The nanobody covered a surface of the DUF2141 domain-containing protein from Capnocytophaga made of β-strands and their adjoining loops, with many acidic and other polar side chains exposed.

Target sequence: MTSSVIYSRLNVKMKSGDTAFSEDISLEKGTCVGVVFIPFKKQEPEFAVDIEIRLPQGGVLLNPTDYRDYTHKGGGFFNGMKQVNFPTNNNRFFISVNSENQLVNDFNGQLIFAIKREEE

Starting binder sequence: QVQLQESGGGLVQAGGSLRLSCAASGFTDSFYNAGWYRQAPGKEREFVAWILYYGRTNYADSVKGRFTISRDNAKNTVYLQMNSLKPEDTAVYYCARDEYSRGRAPKYWGQGTQVTVSS

The predicted pose of the binder on its target:
């Protein structure tokens, strides 16, 4: 049986001068098995720009770490993602991106979630 | 409706200490980042310190080791402890805070509090 993996995407759009970005995303029912951040341009901030994923009730699902923890590691699209394992349960997830300082340049990219769908 | 109010500024001799406070009112969101900027006469406003809602901090190189930012969420207040003050620290200090929304610069600013460090 071929694995049924789908991808959900959320665009991160932060302008020069911004310190934060937040957005929610609904993930299809299943298990999230990978997360990756793909910057649209090479990013070189001299400080941390953290990504955090939370549940609506305030529970921290993935503790805040610098976006470079989420960058692609090579070896094929899925294999290069940050490997995770959490049920989606049709939840709405809160995504926060927090910069330690005002951004000098735009910080734009796509956060992508790999989901093994729930099948019969 | 929403306000940031700085306090704790004043005149101090070089080597002395001051503690600035930034009290917030009218905000309904607890997930905010906040910090301090300063502006000396004839200069652009410059970054001093920033604190993320989960406690991570960042400082301008010029104040590292001398200034400490902290927050008290129960009082909705952010503090800047300034030690080993130098005449070049003389400025109006502004409290700033972002807000929960897409693509956020620091949006809310206090009126400023004067810090003067004499030789």
């Amino acid at each position: 049986m071929t694995s049924s993996v789908i991808y959900s995407r959320l665009n991160v759009k932060m302008k020069s001068g911004d310190t934060a970005f937040s957005e929610d995303i609904s993930l299809e029912k299943g298990t999230c098995v990978g997360v990756v951040f793909i910057p649209f341009k090479k990013q070189e901030p001299e400080f941390a720009v953290d990504i955090e994923i939370r549940l609506p009730q305030g529970g921290v699902l993935l503790n805040p770490t610098d976006y470079r923890d989420y960058t692609h590691k090579g070896g094929g699209f899925f294999n290069g993602m940050k490997q995770v394992n959490f049920p989606t349960n049709n939840n709405r997830f809160f995504i926060s991106v927090n910069s330690e300082n005002q951004l000098v340049n735009d910080f734009n990219g796509q956060l992508i979630f790999a989901i093994k769908r729930e099948e019969e | 409706q929403v306000q940031l109010q700085e306090s704790g500024g004043g005149l101090v001799q070089a080597g002395g200490s001051l503690r600035l406070s930034c009290a917030a009112s009218g905000f309904t969101d607890s997930f905010y980042n906040a910090g301090w900027y300063r502006q000396a006469p004839g200069k652009e406003r410059e970054f001093v310190a920033w604190i993320l809602y989960y406690g991570r901090t960042n400082y301008a190189d010029s104040v590292k080791g001398r200034f400490t930012i902290s927050r008290d969420n129960a009082k909705n207040t952010v503090y800047l402890q300034m030690n080993s003050l130098k005449p070049e620290d003389t400025a109006v200090y502004y409290c700033a805070r972002d807000e929960y929304s897409r693509g956020r610069a620091p949006k809310y600013w206090g009126q400023g509090t004067q810090v003067t460090v004499s030789s």

All structures and outcomes here came from computed predictions, not measurements. Residues were numbered sequentially along each chain, without an antibody scheme.

At the start, the binder's CDR2 loop faced target Asp50, Glu52, Asn98 and Glu100, while CDR3 ran along target Asp18 to Glu23. Binder framework residues Tyr37 and Phe47 met target Gln102 and Asn101, respectively.

The first design changed binder Tyr53, hydrogen-bonded to target Glu52, to Leu. The binder bearing leucine was predicted to stick far worse than the starting design. No reliable binding arrangement emerged, possibly because leucine has no hydroxyl to offer the carboxylate.

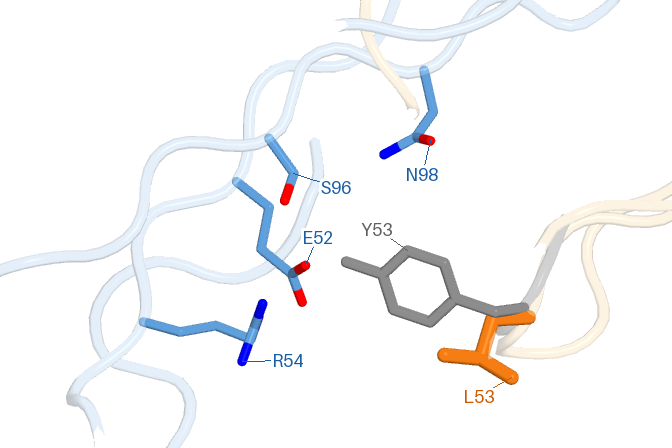
Binder Tyr53 to Leu is overlaid on the earlier pose near target Glu52 and Arg54, with the old side chain gray, the new one orange and target residues blue. Dashes in these pictures mark polar contacts in a single prediction; the description keeps to bonds found in a majority of the models.

Binder Tyr54, which hydrogen-bonded to target Asp50 and rested against it, Pro64 and Asn98, was changed to His. Per the model, this probably lowered affinity greatly. The complex was left uncertain; the shorter ring may have been unable to reach Asp50 while covering its neighbours.

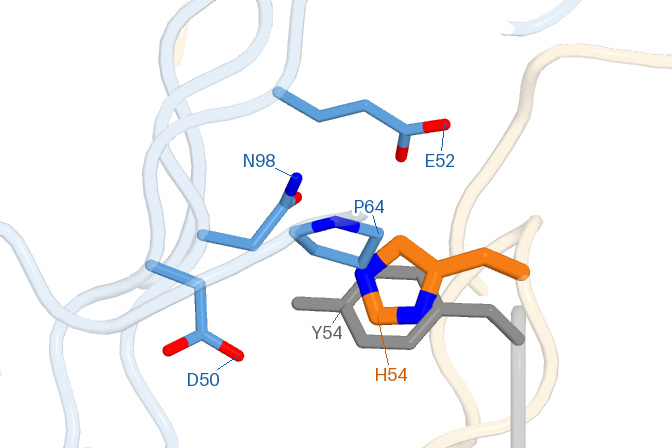
Binder Tyr54 to His is shown with target Asp50, Pro64 and Asn98.

The next design combined binder Ser101 to Arg with Pro106 to Tyr. The serine had grazed target Phe21 and Ser22, and the proline had lain against target Thr19 and Gln102. Carrying both, the binder improved in predicted binding and became the best design so far. Neither new side chain held a steady contact, but the binder shifted. Its Asp98 and Tyr100 settled against target Ala20, and Tyr100 hydrogen-bonded to target Asn98, while binder Tyr37 and the Arg104 backbone lost hydrogen bonds. The benefit was probably indirect and could not be assigned to either replacement.

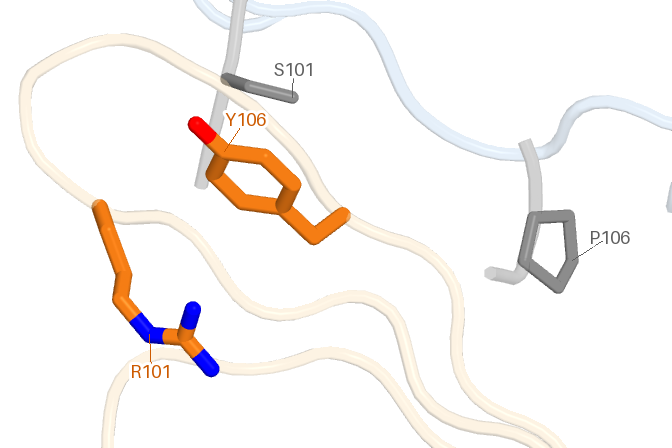
Binder Ser101 to Arg and Pro106 to Tyr are shown with the old binder overlaid on the new pose and no target residue near enough to draw.

Binder Tyr54 and Arg56 were both changed to Lys. The tyrosine had touched target Asp50, Pro64 and Asn98, and the arginine had formed salt bridges with target Asp50 and Glu100. The computed result was a large loss of binding. No dependable pose was found, suggesting that positive charge alone could not satisfy this acidic patch.

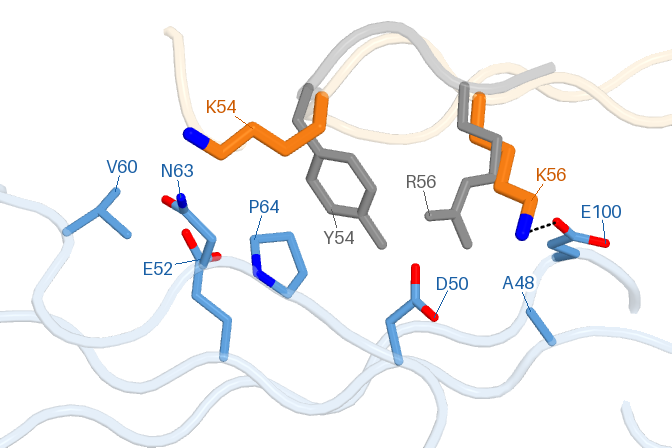
Binder Tyr54 to Lys and Arg56 to Lys are shown with target Asp50, Pro64 and Glu100.

Another design changed binder Tyr54, the partner of target Asp50, Pro64 and Asn98, to Leu. This binder was expected to hold the target far less well than the best design so far. Its placement was unresolved. Leucine kept hydrophobic bulk, so the flat ring or its hydroxyl probably mattered.

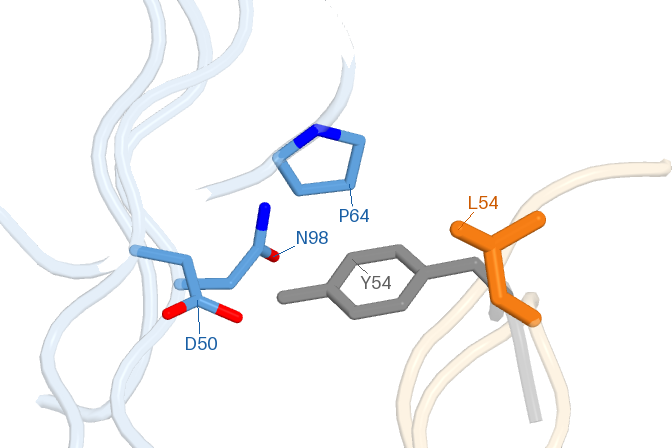
Binder Tyr54 to Leu is overlaid on the earlier pose beside target Asp50, Pro64 and Asn98.

Binder Tyr53 to Val was paired with Tyr54 to Thr. The tyrosines had leaned on and hydrogen-bonded to target Glu52 and Asp50, respectively. According to the model, the pair probably cut affinity sharply. No trustworthy complex emerged, and both short, branched side chains likely fell short of the acids.

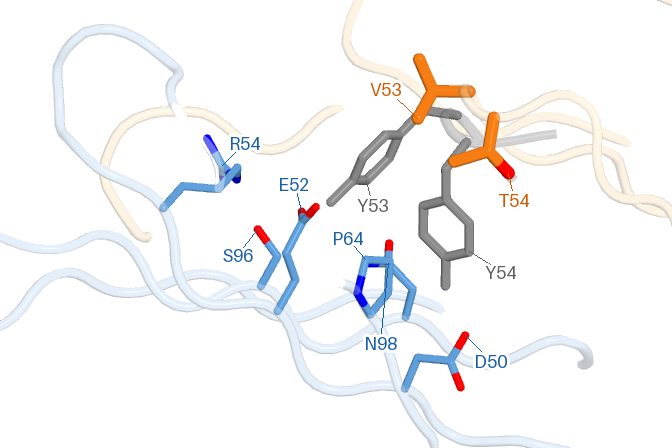
Binder Tyr53 to Val and Tyr54 to Thr are overlaid on the earlier pose near target Asp50, Glu52 and Pro64.

In CDR3, binder Lys107, then hydrogen-bonded to target Thr19, was changed to Tyr. With tyrosine, the binder was severely impaired in modelled binding. It could not be placed with confidence, perhaps because a large, rigid ring fitted poorly against this target loop.

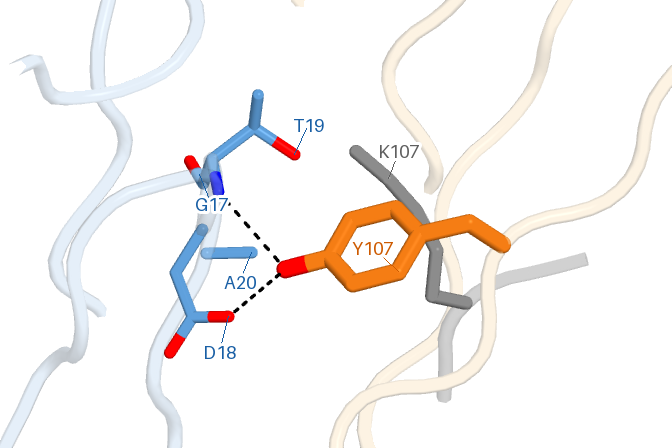
Binder Lys107 to Tyr is shown with target Gly17, Asp18 and Thr19.

In CDR1, binder Asn33, hydrogen-bonded to target Asn98, was changed to Asp. The predicted consequence was a steep loss of binding, with no settled pose. Aspartate has nearly the same shape, so the likely causes were the missing hydrogen-bond donor and a new negative charge facing an acidic surface.

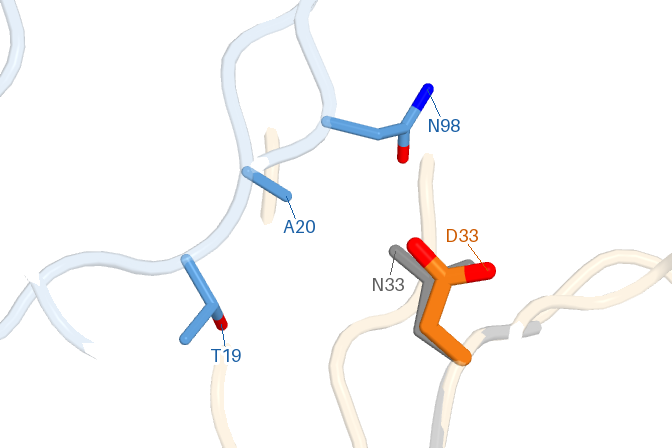
Binder Asn33 to Asp is overlaid on the earlier pose near target Thr19, Ala20 and Asn98.

Binder Tyr100 to Pro came together with Arg101 to Gly. The tyrosine had touched target Ala20 and Ser22 and hydrogen-bonded to target Asn98, whereas the arginine had no lasting partner. The binder bearing both was predicted to stick far worse than the best design so far. No reliable contacts were available to explain this, though proline and glycine could both alter the loop's shape.

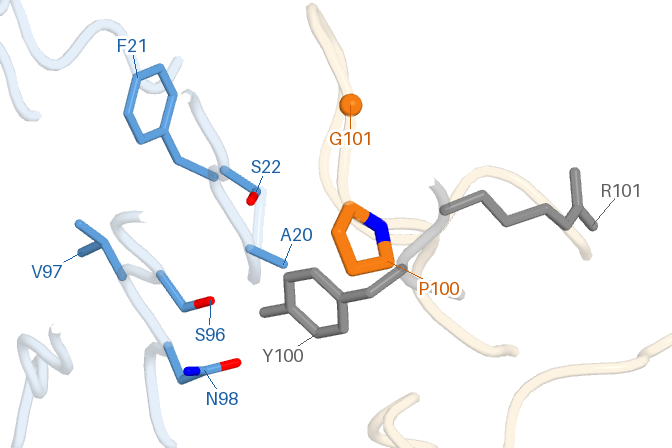
Binder Tyr100 to Pro and Arg101 to Gly are overlaid on the earlier pose near target Ala20, Ser22 and Asn98.

Binder Leu52, which sat against target Asn98, was changed to Phe. Per the model, this probably lowered affinity. The ring additionally reached target Ser99 and Glu100, and binder Tyr100 gained a hydrogen bond to the target Val97 backbone. However, binder Trp50 and Arg56 lost their packing against target Thr19 and Glu100, respectively, suggesting that the added bulk disturbed its neighbours.

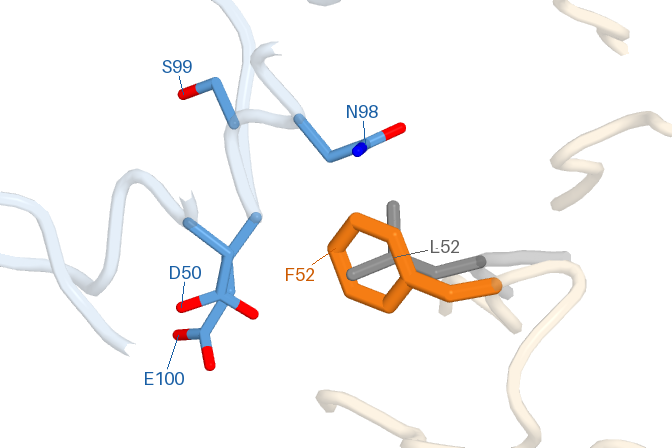
Binder Leu52 to Phe is shown with target Asn98, Ser99 and Glu100.

Binder Tyr100, in contact with target Ala20, Ser22 and Asn98, was then changed to Pro alone. Carrying proline, the binder improved in computed binding and became the best design so far. Proline made no lasting contact, but binder Arg102 gained a salt bridge with target Glu23, and binder Arg104 met target Lys15. The backbone hydrogen bond of binder Gly103 moved from target Glu23 to Ser22, and binder Lys107 lost its bond to target Thr19. Proline may have stiffened CDR3 in a useful shape. The earlier double replacement therefore probably suffered from Gly101, alone or in combination.

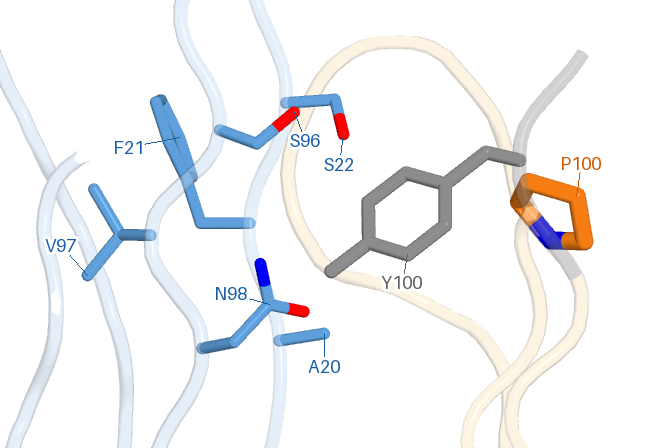
Binder Tyr100 to Pro is shown with target Ala20, Ser22 and Asn98.

One design joined binder Arg56 to Tyr with Arg102 to His. The first arginine had formed salt bridges with target Asp50 and Glu100, the second with target Glu23 and Asp24. The modelled result was a large loss of binding, without a credible pose. Removing charge pairs from both acidic patches was the likely cause, though each replacement's share was unknown.

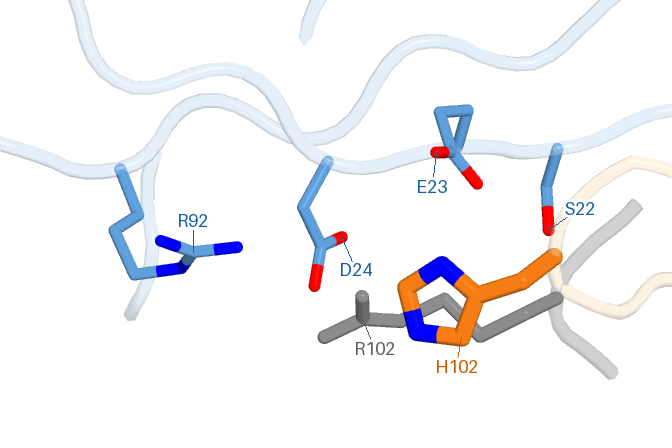
Binder Arg102 to His is shown with target Ser22, Glu23 and Asp24.

Binder Leu52, beside target Asn98, was changed to His, and binder Arg56, bridging target Asp50 and Glu100, to Lys. This binder was predicted to stick worse than the best design so far. Lysine kept both salt bridges, histidine hydrogen-bonded to the target Ser99 backbone, and binder Tyr53 bonded to target Ser96. Yet binder Trp50 no longer pressed against target Glu100, nor binder Tyr54 against target Asp50. Looser packing may have outweighed the new bonds.

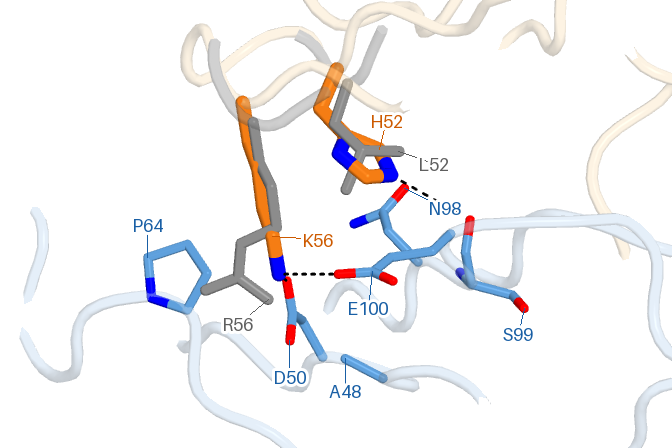
Binder Leu52 to His and Arg56 to Lys are shown with target Asp50, Ser99 and Glu100.

Binder Tyr54, still against target Asp50, Pro64 and Asn98, was changed to Ile. The model indicated that this probably reduced affinity greatly. The pose was uncertain; like leucine, isoleucine lacked the ring and hydroxyl that this site appeared to need.

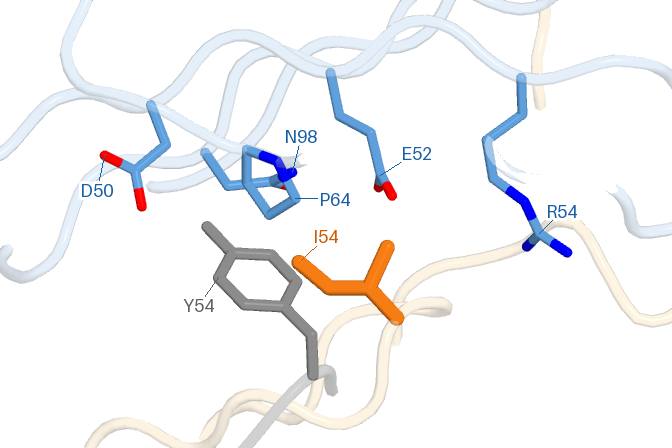
Binder Tyr54 to Ile is shown with target Asp50, Pro64 and Asn98.

Binder Tyr53, by then hydrogen-bonded to target Glu52 and Arg54, was changed to Glu. Carrying glutamate, the binder was heavily impaired in predicted binding and had no well-defined position. Loss of the ring and repulsion from target Glu52 plausibly outweighed any attraction to target Arg54.

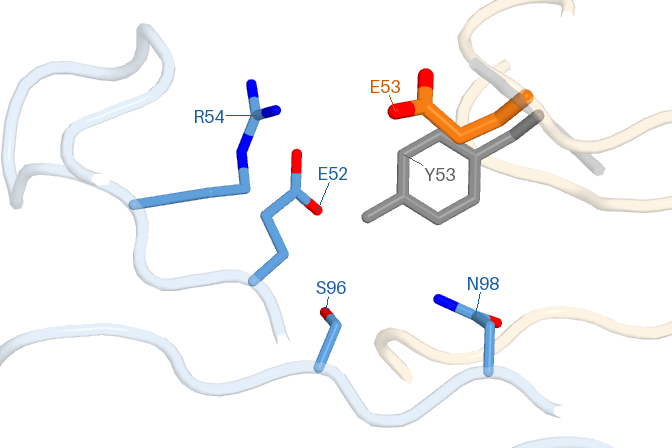
Binder Tyr53 to Glu is shown with target Glu52 and Arg54.

Binder Lys107, which now lay against target Thr19 and hydrogen-bonded to the target Gly17 backbone, was changed to Leu. The predicted result was an improvement in binding, making this the best design so far. Leucine nestled against target Thr19 and Gln102. That glutamine also gained contact with binder Trp109 and a hydrogen bond between its backbone and binder Tyr37, although binder Asp98 left target Ala20. A compact nonpolar side chain probably let the framework draw closer.

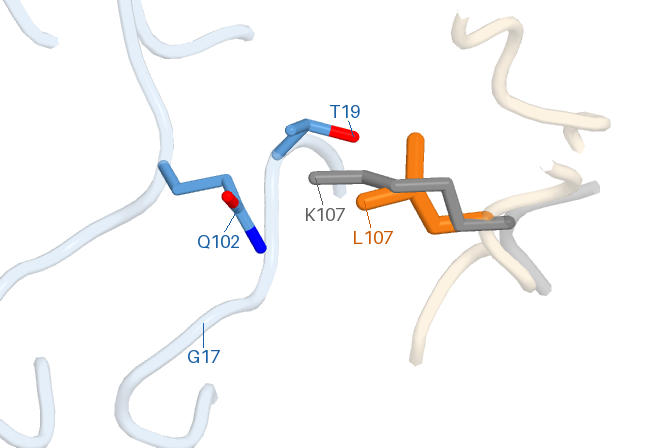
Binder Lys107 to Leu is shown with target Gly17, Thr19 and Gln102.

Binder Pro100, which only brushed target Ser22, was changed to Ile. Per the model, this probably left affinity about the same, and proline was retained. Isoleucine merely skimmed target Ala20, Ser22 and Asn98. The binder Arg101 backbone gained a hydrogen bond to target Ser22, while binder Arg104 lost packing against target Asp18. Direct contact from position 100 seemed to matter little.

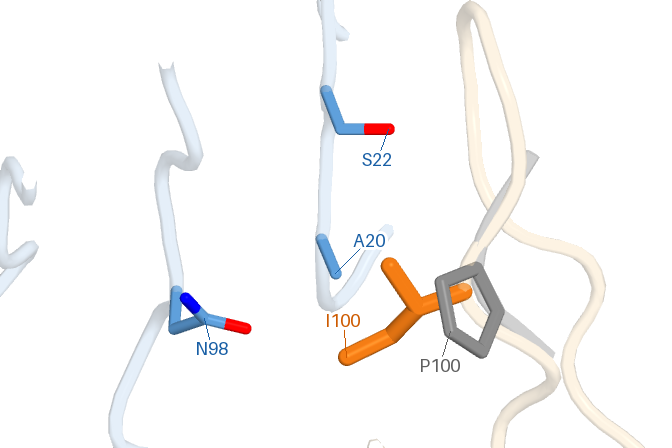
Binder Pro100 to Ile is shown with target Ala20, Ser22 and Asn98.

Binder Leu107, seated against target Thr19 and Gln102, was changed to Arg. With arginine, the binder was greatly impaired in computed binding. The new side chain made only glancing contacts. Binder Tyr37 traded hydrogen bonds with target Asn101 and the Gln102 backbone for one with the Gln102 side chain, and binder Trp50 lost its bond to the target Ser99 backbone. The long, charged group probably unsettled the close fit.

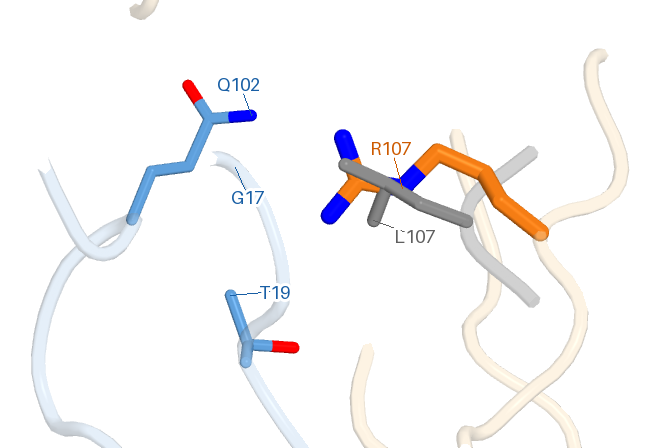
Binder Leu107 to Arg is shown with target Gly17, Thr19 and Gln102.

Binder Leu107, with the same two target partners, was also changed to Pro. The binder bearing proline was predicted to stick about as well as the best design so far, and leucine was retained. Proline preserved both contacts, and binder Ala105 gained a backbone hydrogen bond with target Thr19, suggesting that another compact nonpolar residue could serve here.

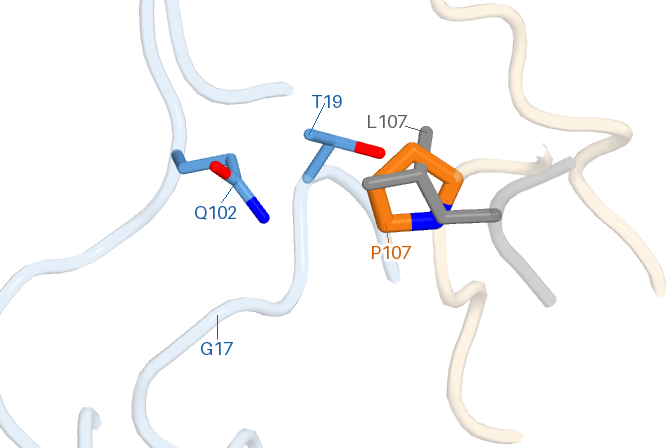
Binder Leu107 to Pro is shown with target Gly17, Thr19 and Gln102.

The best design overall carried Tyr100 to Pro, Ser101 to Arg, Pro106 to Tyr and Lys107 to Leu, all in CDR3. It was predicted to bind far better than the start, with a confidently modelled interface.

Final binder sequence: QVQLQESGGGLVQAGGSLRLSCAASGFTDSFYNAGWYRQAPGKEREFVAWILYYGRTNYADSVKGRFTISRDNAKNTVYLQMNSLKPEDTAVYYCARDEPRRGRAYLYWGQGTQVTVSS

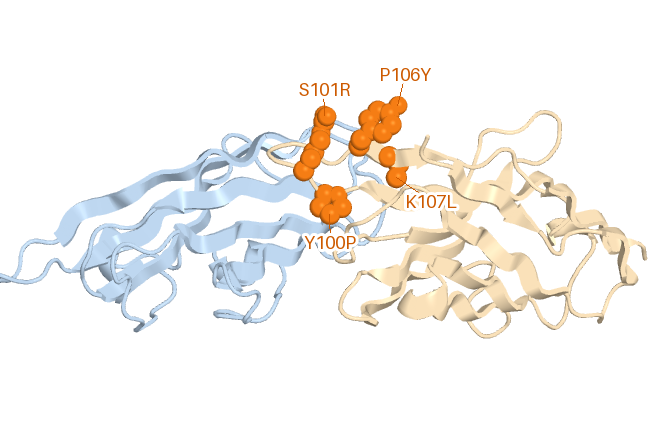
The whole final complex is shown with the target pale blue, the binder pale orange and side chains differing from the start as orange spheres.

The predictions favored a binder anchored by Tyr53 and Tyr54, with their hydroxyls on target Glu52 and Asp50, and by a neutral Asn33 facing target Asn98. They favored keeping binder Arg56 at target Asp50 and Glu100, and binder Arg102 at target Glu23, although neither arginine was replaced alone. Binder position 107 did best with a compact nonpolar side chain, Leu or Pro, against target Thr19 and Gln102. Elsewhere in CDR3, Pro or Ile at 100 and the Arg101 and Tyr106 pair appeared to help through loop shape. The changes to avoid in the binder were replacing Tyr53 or Tyr54, placing acids at 33 or 53, putting a ring at 52, introducing glycine after Pro100, and using Tyr or Arg at 107.